A glutamate on an exposed helix of the Streptomyces ECF RNA polymerase sigma factor SigJ lay at the middle of this binding site, with a nanobody's loops gathered around it. All structures and outcomes here were computed, and none of the nanobodies was made or assayed.

Target sequence, possibly a single domain of the protein: MSKVEEFEELRPLLFSIAYRILGSVGEAEDAVQETWLRFDTSATRPVSAKGFLSATVTRIAIDVLRSARVRREKYVGPCCPSRS

Starting nanobody: QVQLVESGGGLVQAGGSLRLSCAASGYISSIFAMGWYRQAPGKERELVAGIVIKNGNAYYADSVKGRFTISRDNAKNTVYLQMNSLKPEDTAVYYCAAKVRRPLLFSYWGQGTQVTVSS

Modelled complex:
Amino acid sequence: MSKVEEFEELRPLLFSIAYRILGSVGEAEDAVQETWLRFDTSATRPVSAKGFLSATVTRIAIDVLRSARVRREKYVGPCCPSRS
Amino acid sequence: QVQLVESGGGLVQAGGSLRLSCAASGYISSIFAMGWYRQAPGKERELVAGIVIKNGNAYYADSVKGRFTISRDNAKNTVYLQMNSLKPEDTAVYYCAAKVRRPLLFSYWGQGTQVTVSS
């Protein structure tokens, strides 16, 4: 199984991990794609792609969350998204 | 459509330095990351360095860590690869690539620039 095929099989799992942390489809998709970039630069890693990719996407998503906290805005309740 | 224009390749002695540039134009809002791949004769193309456009996170192949540095000028949609302490093993055609958000795992490619490191 190629590296690309292996990643594609895991992509739904990676997305669900990132989305649970971030709550945003776009940010989760970006985190998954950055995870691929990290995986792509690695030497051949046949041992545990699932473990590596899951840990990687988690770290990336947490970093994104910390960056978003800089604005210090609190979102509470079911509020319609503001358009800007 | 994204267009990539590379510059900076050439011939250099071992231990020397080169700086590659890659300017992106066209539908640049589709670009998630940019970087360089290289391909030596008889070898598979390998990712050397990549940088995520939005956050600036950079990733490197182990073979170039500590010697190569990728950076981005967001205002100019240009990425740079500073290559220091060059070795004959770095000889290859270097391709700029732009990874798009959709579809996943798709890239636009530059035409490539030859880097030759003589001993």
């Amino acid at each position: 199984m190629s590296k690309v095929e292996e990643f594609e099989e895991l992509r739904p799992l990676l997305f669900s991990i990132a989305y649970r942390i971030l709550g945003s489809v776009g940010e989760a998709e970006d985190a998954v794609q950055e995870t691929w970039l990290r995986f792509d630069t690695s030497a051949t890693r046949p041992v545990s792609a699932k473990g590596f990719l899951s840990a990687t996407v988690t770290r990336i998503a947490i970093d994104v969350l910390r960056s978003a906290r800089v604005r210090r805005e609190k979102y509470v309740g079911p509020c319609c998204p503001s358009r800007s | 459509q994204v267009q990539l224009v590379e510059s900076g390749g050439g011939l250099v002695q071992a231990g020397g330095s080169l700086r590659l540039s890659c300017a992106a134009s066209g539908y640049i809002s589709s670009i998630f990351a940019m970087g360089w791949y290289r391909q030596a004769p008889g070898k598979e193309r390998e990712l050397v360095a990549g940088i995520v456009i939005k956050n600036g996170n950079a990733y490197y192949a182990d073979s170039v860590k500590g010697r190569f540095t990728i950076s981005r000028d967001n205002a100019k949609n240009t990425v740079y690869l500073q290559m220091n302490s060059l070795k004959p093993e770095d000889t290859a055609v270097y391709y700029c690539a732009a990874k798009v958000r959709r579809p996943l795992l798709f890239s636009y490619w530059g035409q490539g620039t030859q880097v030759t490191v003589s001993s």

Residues were numbered sequentially along each chain, not by an antibody scheme. The glutamate, target Glu34, began with hydrogen bonds from binder Asn55, Asn57 and Tyr59 in CDR2, and with binder Phe32 and Val52 resting against it. CDR3 ran past target Asp30 and Gln33 toward Trp36, Arg11 and Glu8, while the framework met target Asp40 and Thr41. Each variant was built on and compared with the best design so far, called the template.

## Variant 1

Y59S, in CDR2, scored far below the template. The tyrosine had hydrogen-bonded to target Glu34 and lain against Leu37 and Arg38. With serine, the nanobody could not be placed reliably. Serine keeps a hydroxyl, but it was probably too short to reach the carboxylate or cover the helix.

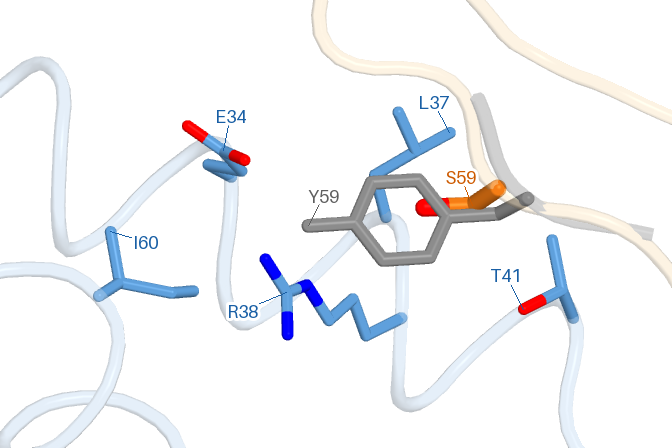
Y59S beside target Glu34, Leu37 and Arg38, with the old side chain gray, the new one orange and target residues blue. Each close-up shows one of several predicted models, with close polar atoms joined by dashes; some don't hold up in repeat predictions, and the text doesn't count them.

## Variant 2

V52G and Y59M in CDR2, with L104I in CDR3, were strongly disfavored by the calculation. Binder Val52 and Tyr59 had both touched target Glu34, and binder Leu104 had met target Arg11 and Gln33. No dependable binding geometry emerged. Stripping contacts from around Glu34 was a plausible cause, though the substitutions could not be judged separately.

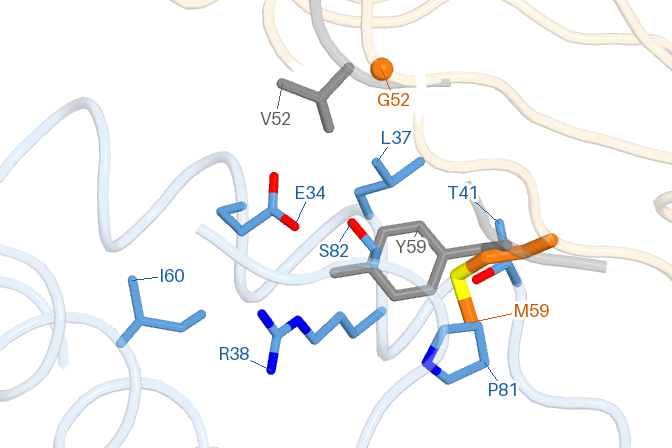
Y59M and V52G near target Glu34, Leu37 and Arg38.

## Variant 3

P103G, in CDR3, outperformed the template in silico. Proline had made no consistent contact, whereas the glycine backbone hydrogen-bonded to target Gln33. Binder Leu104 left target Gln33 for Glu8 and gained a backbone bond to target Trp36, although binder Arg102 lost its salt bridge to target Glu29. Glycine has the amide hydrogen and flexibility that proline lacks, which may have let the loop settle differently. P103G was carried forward.

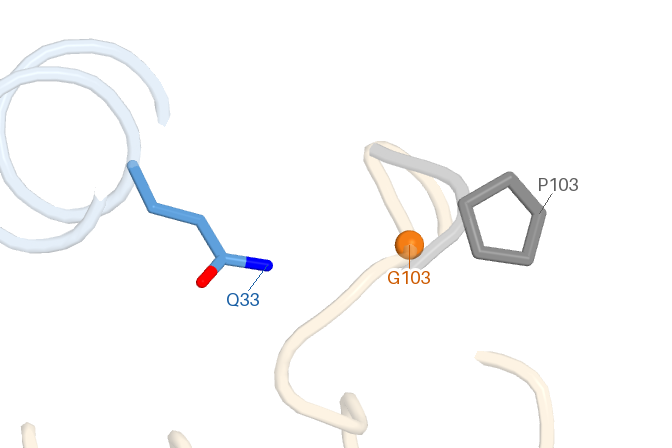
P103G beside target Gln33.

## Variant 4

With G50D and N57S in CDR2 and R101Y in CDR3, the nanobody was predicted to bind much more weakly. Its position on the target became uncertain. Previously, binder Gly50 had grazed target Leu37 and Thr41, binder Asn57 had bonded to target Glu34, and binder Arg101 had paired with target Asp30. Adding a negative charge and removing a positive one may have suited this acidic surface poorly.

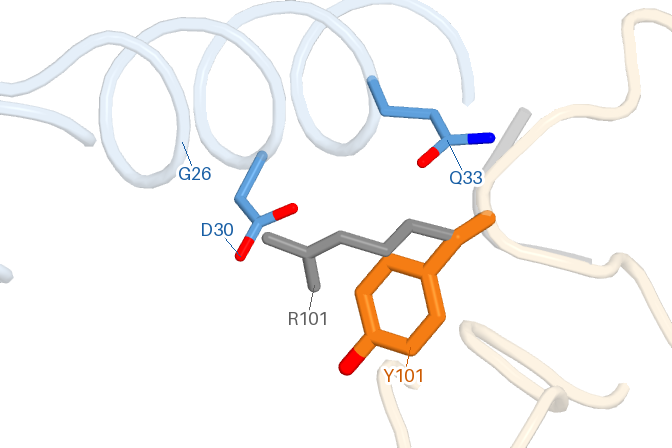
R101Y, laid onto the earlier design's pose, near target Gly26, Asp30 and Gln33.

## Variant 5

F32Y and A33L in CDR1, together with Y59L, were far inferior by the score. Binder Phe32 had covered target Asp30, Gln33 and Glu34, and binder Ala33 had just reached target Leu37. No trustworthy complex was obtained. Leucine could not replace the hydrogen bond of Tyr59, and the enlarged CDR1 side chains may have added crowding.

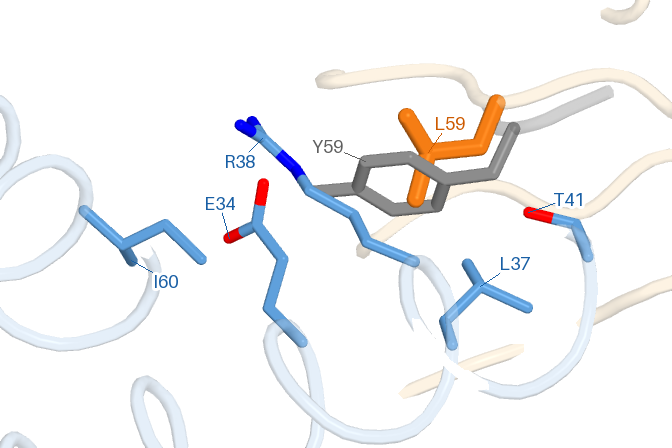
Y59L among target Glu34, Leu37, Arg38 and Thr41.

## Variant 6

L105G, in CDR3, scored below the template. In the template this leucine only brushed target Val4, yet its removal cost binder Val100 and Gly103 their backbone bonds to target Gln33. A new salt bridge from binder Lys54 to target Asp30 did not compensate. The leucine may have helped hold the loop in shape.

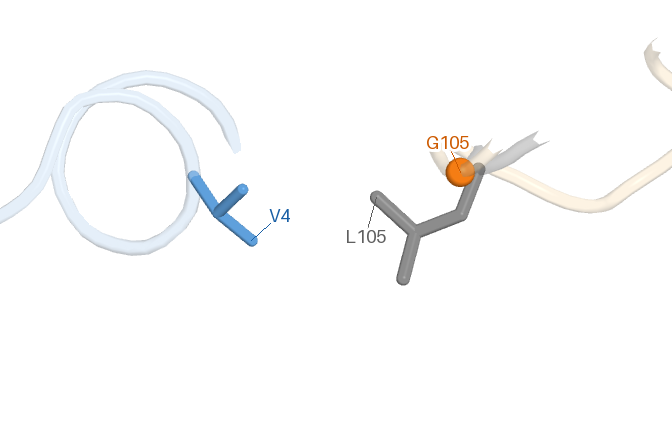
L105G near target Val4.

## Variant 7

K54N and Y59F in CDR2, with F106M in CDR3, underperformed badly in silico. Phe59 still lay against target Leu37 and Arg38 but had no hydroxyl for Glu34. Position 54 stayed at the fringe of target Asp30, and Met106 made no lasting contact. Binder Val100 and Gly103 also lost their bonds to target Gln33, so several losses could have contributed.

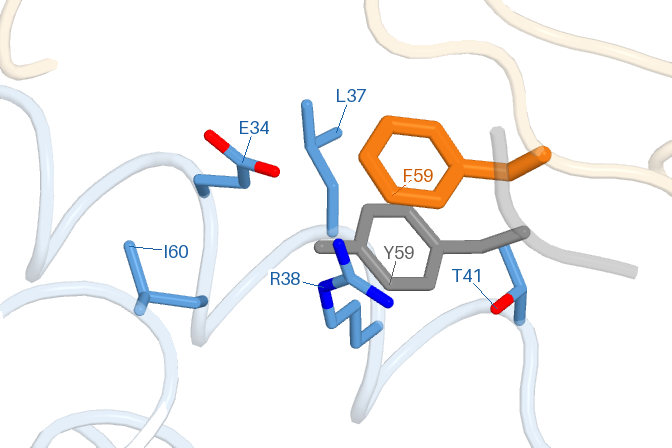
Y59F facing target Glu34, Leu37 and Arg38.

## Variant 8

The combination of Y59V, R102H and F106L scored far below the template. Val59 kept contact with target Leu37, Arg38 and Thr41 but not Glu34. In CDR3, His102 hydrogen-bonded to target Glu29, Leu106 had no stable partner, and the backbone bonds of Gly103 and Leu104 disappeared. The result fit the idea that nonpolar contact at position 59 was insufficient, without isolating it.

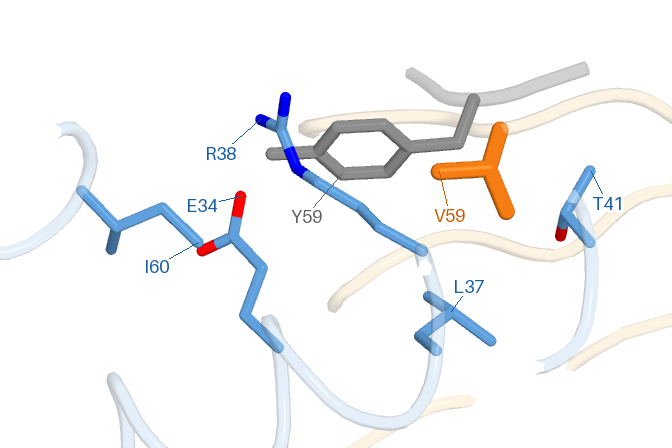
Y59V with target Glu34, Leu37, Arg38 and Thr41.

## Variant 9

R101K scored about level with the template. The arginine's salt bridge to target Asp30 gave way to a glancing contact between lysine and target Gln33. That bridge apparently mattered little, at least while the positive charge remained. The template kept arginine.

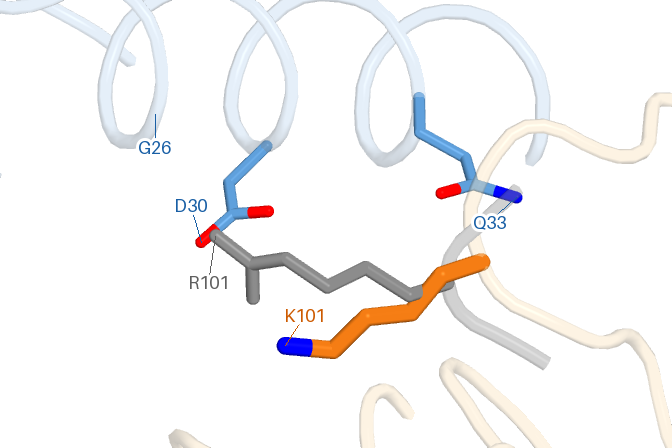
R101K near target Gly26, Asp30 and Gln33.

## Variant 10

F106I was disfavored by the calculation. The phenylalanine had lightly touched target Leu37 and Asp40, and isoleucine held neither contact. Methionine and leucine had lost them too, suggesting that the ring offered reach or loop support that aliphatic side chains did not.

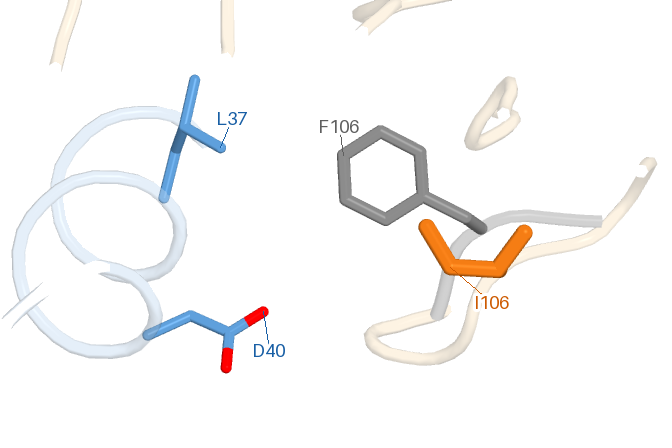
F106I beside target Leu37 and Asp40.

## Variant 11

F32Y alone was predicted to bind far more weakly. Tyrosine stayed against target Gln33 and Glu34 and added hydrogen bonding to the target backbone at Asp30 and Glu34. The contacts did not explain so large a drop. One possibility was that burying the hydroxyl cost more than bonding to an already hydrogen-bonded helix returned.

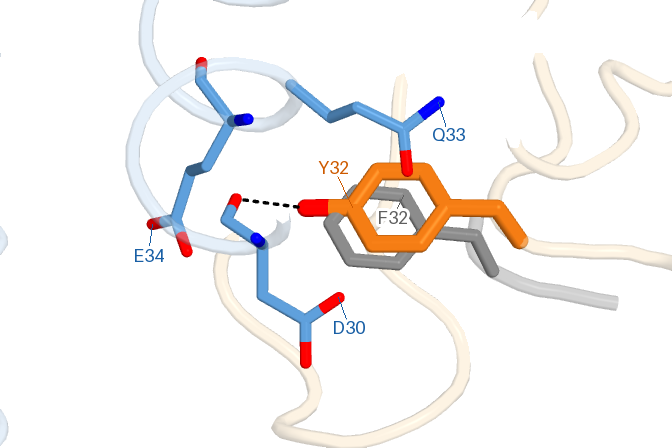
F32Y against target Asp30, Gln33 and Glu34.

## Variant 12

V100E, in CDR3, was superior by the score. Glutamate found no steady partner on the target, and the backbone bonds from binder positions 100 and 103 to target Gln33 were lost. The contacts therefore offered no reason for the gain. V100E joined P103G in the template.

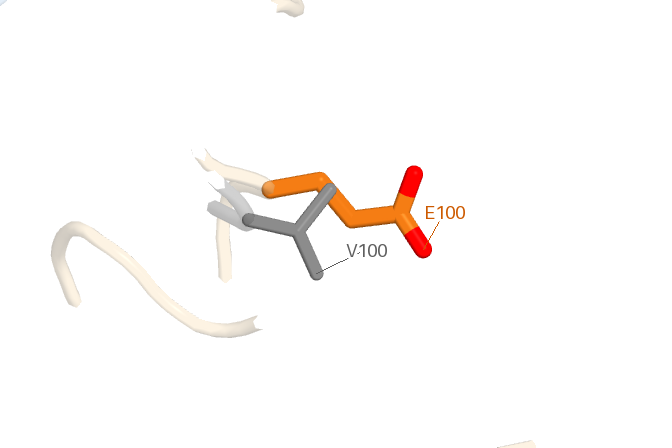
V100E, with no target residue close enough to be drawn.

## Variant 13

F32Y, repeated on the new template, scored below it. Tyrosine again bonded to the target backbone at Asp30 and Glu34, but its close packing was confined to Gln33. Binder Lys65 also approached the like-charged target Arg38, and binder Phe106 eased away from target Leu37. The added hydroxyl was thus disfavored in both backgrounds.

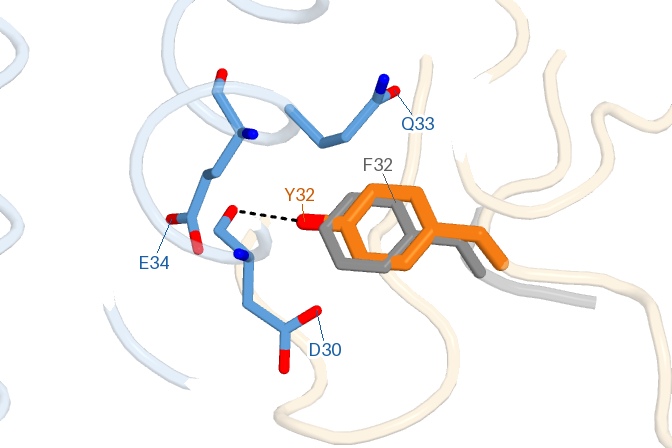
F32Y with target Asp30, Gln33 and Glu34.

## Variant 14

F32Y, I51K and Y59F together were far inferior by the score. Phe59 touched target Leu37 and Thr41 but lost Glu34 and Arg38. In CDR2, Lys51 gave up isoleucine's slight contact with target Leu37, and in the framework Leu47 lost target Asp40. Tyr32 again bonded to the helix backbone. Since it had been harmful alone, the share of the other substitutions was unclear.

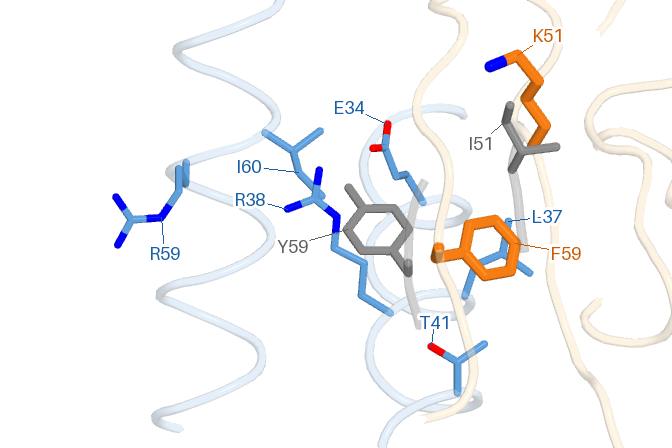
Y59F and I51K near target Glu34, Leu37, Arg38 and Thr41.

## Variant 15

F32I underperformed the template in silico. Isoleucine retained target Gln33 but lost Asp30 and Glu34, while binder Gly103 recovered its bond to Gln33. A branched side chain probably could not span the helical turn as the flat ring had.

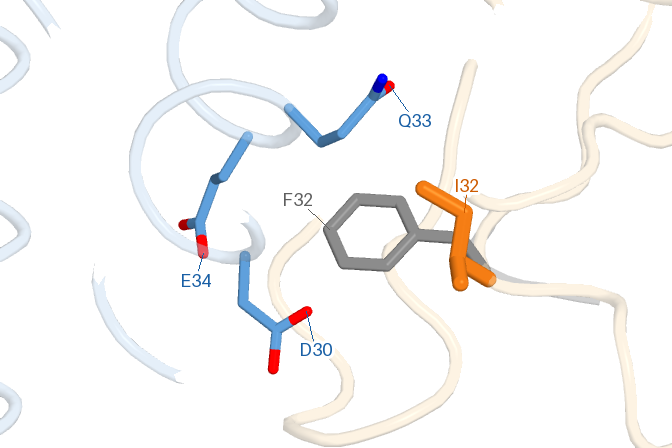
F32I beside target Asp30, Gln33 and Glu34.

## Variant 16

M34V in CDR1, with K99L and R102G in CDR3, was favored by the calculation. Arg102 had only skimmed target Arg11 and Gln33, whereas the Gly102 backbone hydrogen-bonded to both. Binder Glu100 and Gly103 also gained backbone bonds to Gln33. Leu99 lightly touched target Gln33 and Trp36, and binder position 34 stayed out of contact. A second glycine may have let the loop lie closer, but no substitution could be credited alone. All three entered the template.

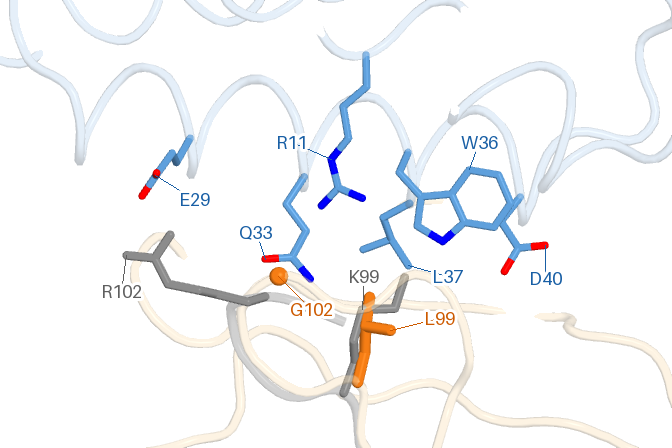
K99L and R102G near target Arg11, Gln33, Trp36 and Leu37.

## Variant 17

F32Y, V52I and N57K scored far below the template. Lys57 formed a salt bridge with target Glu34 but sat near the positive target Arg38, and binder Asn55 lost its hydrogen bond to Glu34. Ile52 extended to target Leu37, while Tyr32 lost target Asp30 and bonded to the Glu34 backbone. Charge repulsion may have added to the penalty already seen for Tyr32.

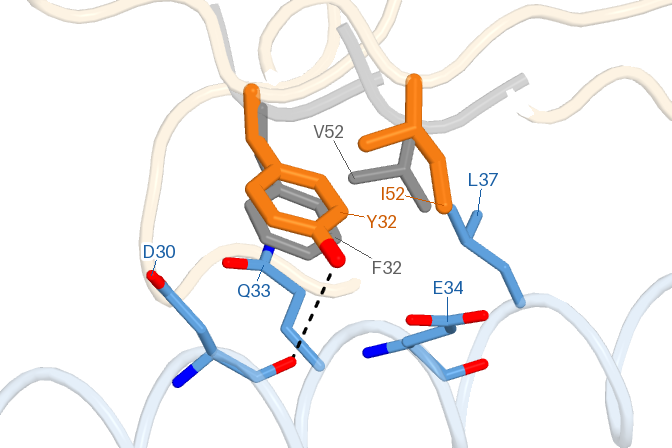
F32Y and V52I near target Asp30, Gln33, Glu34 and Leu37.

## The resulting design

Variant 16 was the best overall. It carried M34V, K99L, V100E, R102G and P103G, had a confidently modelled interface, and was predicted to bind far more tightly than the starting nanobody.

Final sequence: QVQLVESGGGLVQAGGSLRLSCAASGYISSIFAVGWYRQAPGKERELVAGIVIKNGNAYYADSVKGRFTISRDNAKNTVYLQMNSLKPEDTAVYYCAALERGGLLFSYWGQGTQVTVSS

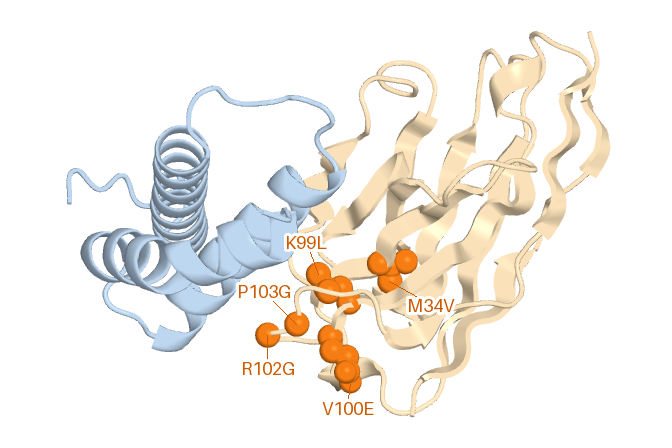
The final complex, with the target pale blue, the binder pale orange and side chains that differ from the start as orange spheres.

The predictions favored a binder that surrounded target Glu34 with neutral hydrogen-bond donors: Asn55, Asn57 and Tyr59, supported by Val52. Tyrosine at 59 appeared to supply both a hydroxyl for the glutamate and a ring for target Leu37, Arg38 and Thr41. Every variant replacing it fell far behind, though only serine was tried alone. Binder position 32 favored phenylalanine across target Asp30, Gln33 and Glu34, and framework Leu47 covered target Asp40 and Thr41.

In CDR3, the calculation favored glycine at 103, and at 102 as part of a combination, with the backbone bonding to target Gln33 and Arg11. Binder Leu104 then lay against target Phe7, Glu8 and Trp36. Glutamate was preferred to valine at binder position 100 for unclear reasons, and either arginine or lysine served at 101. The binder changes to avoid, by these predictions, were replacing Tyr59, adding a hydroxyl to Phe32 or removing its ring, and trimming Leu105 or Phe106 despite their faint contacts.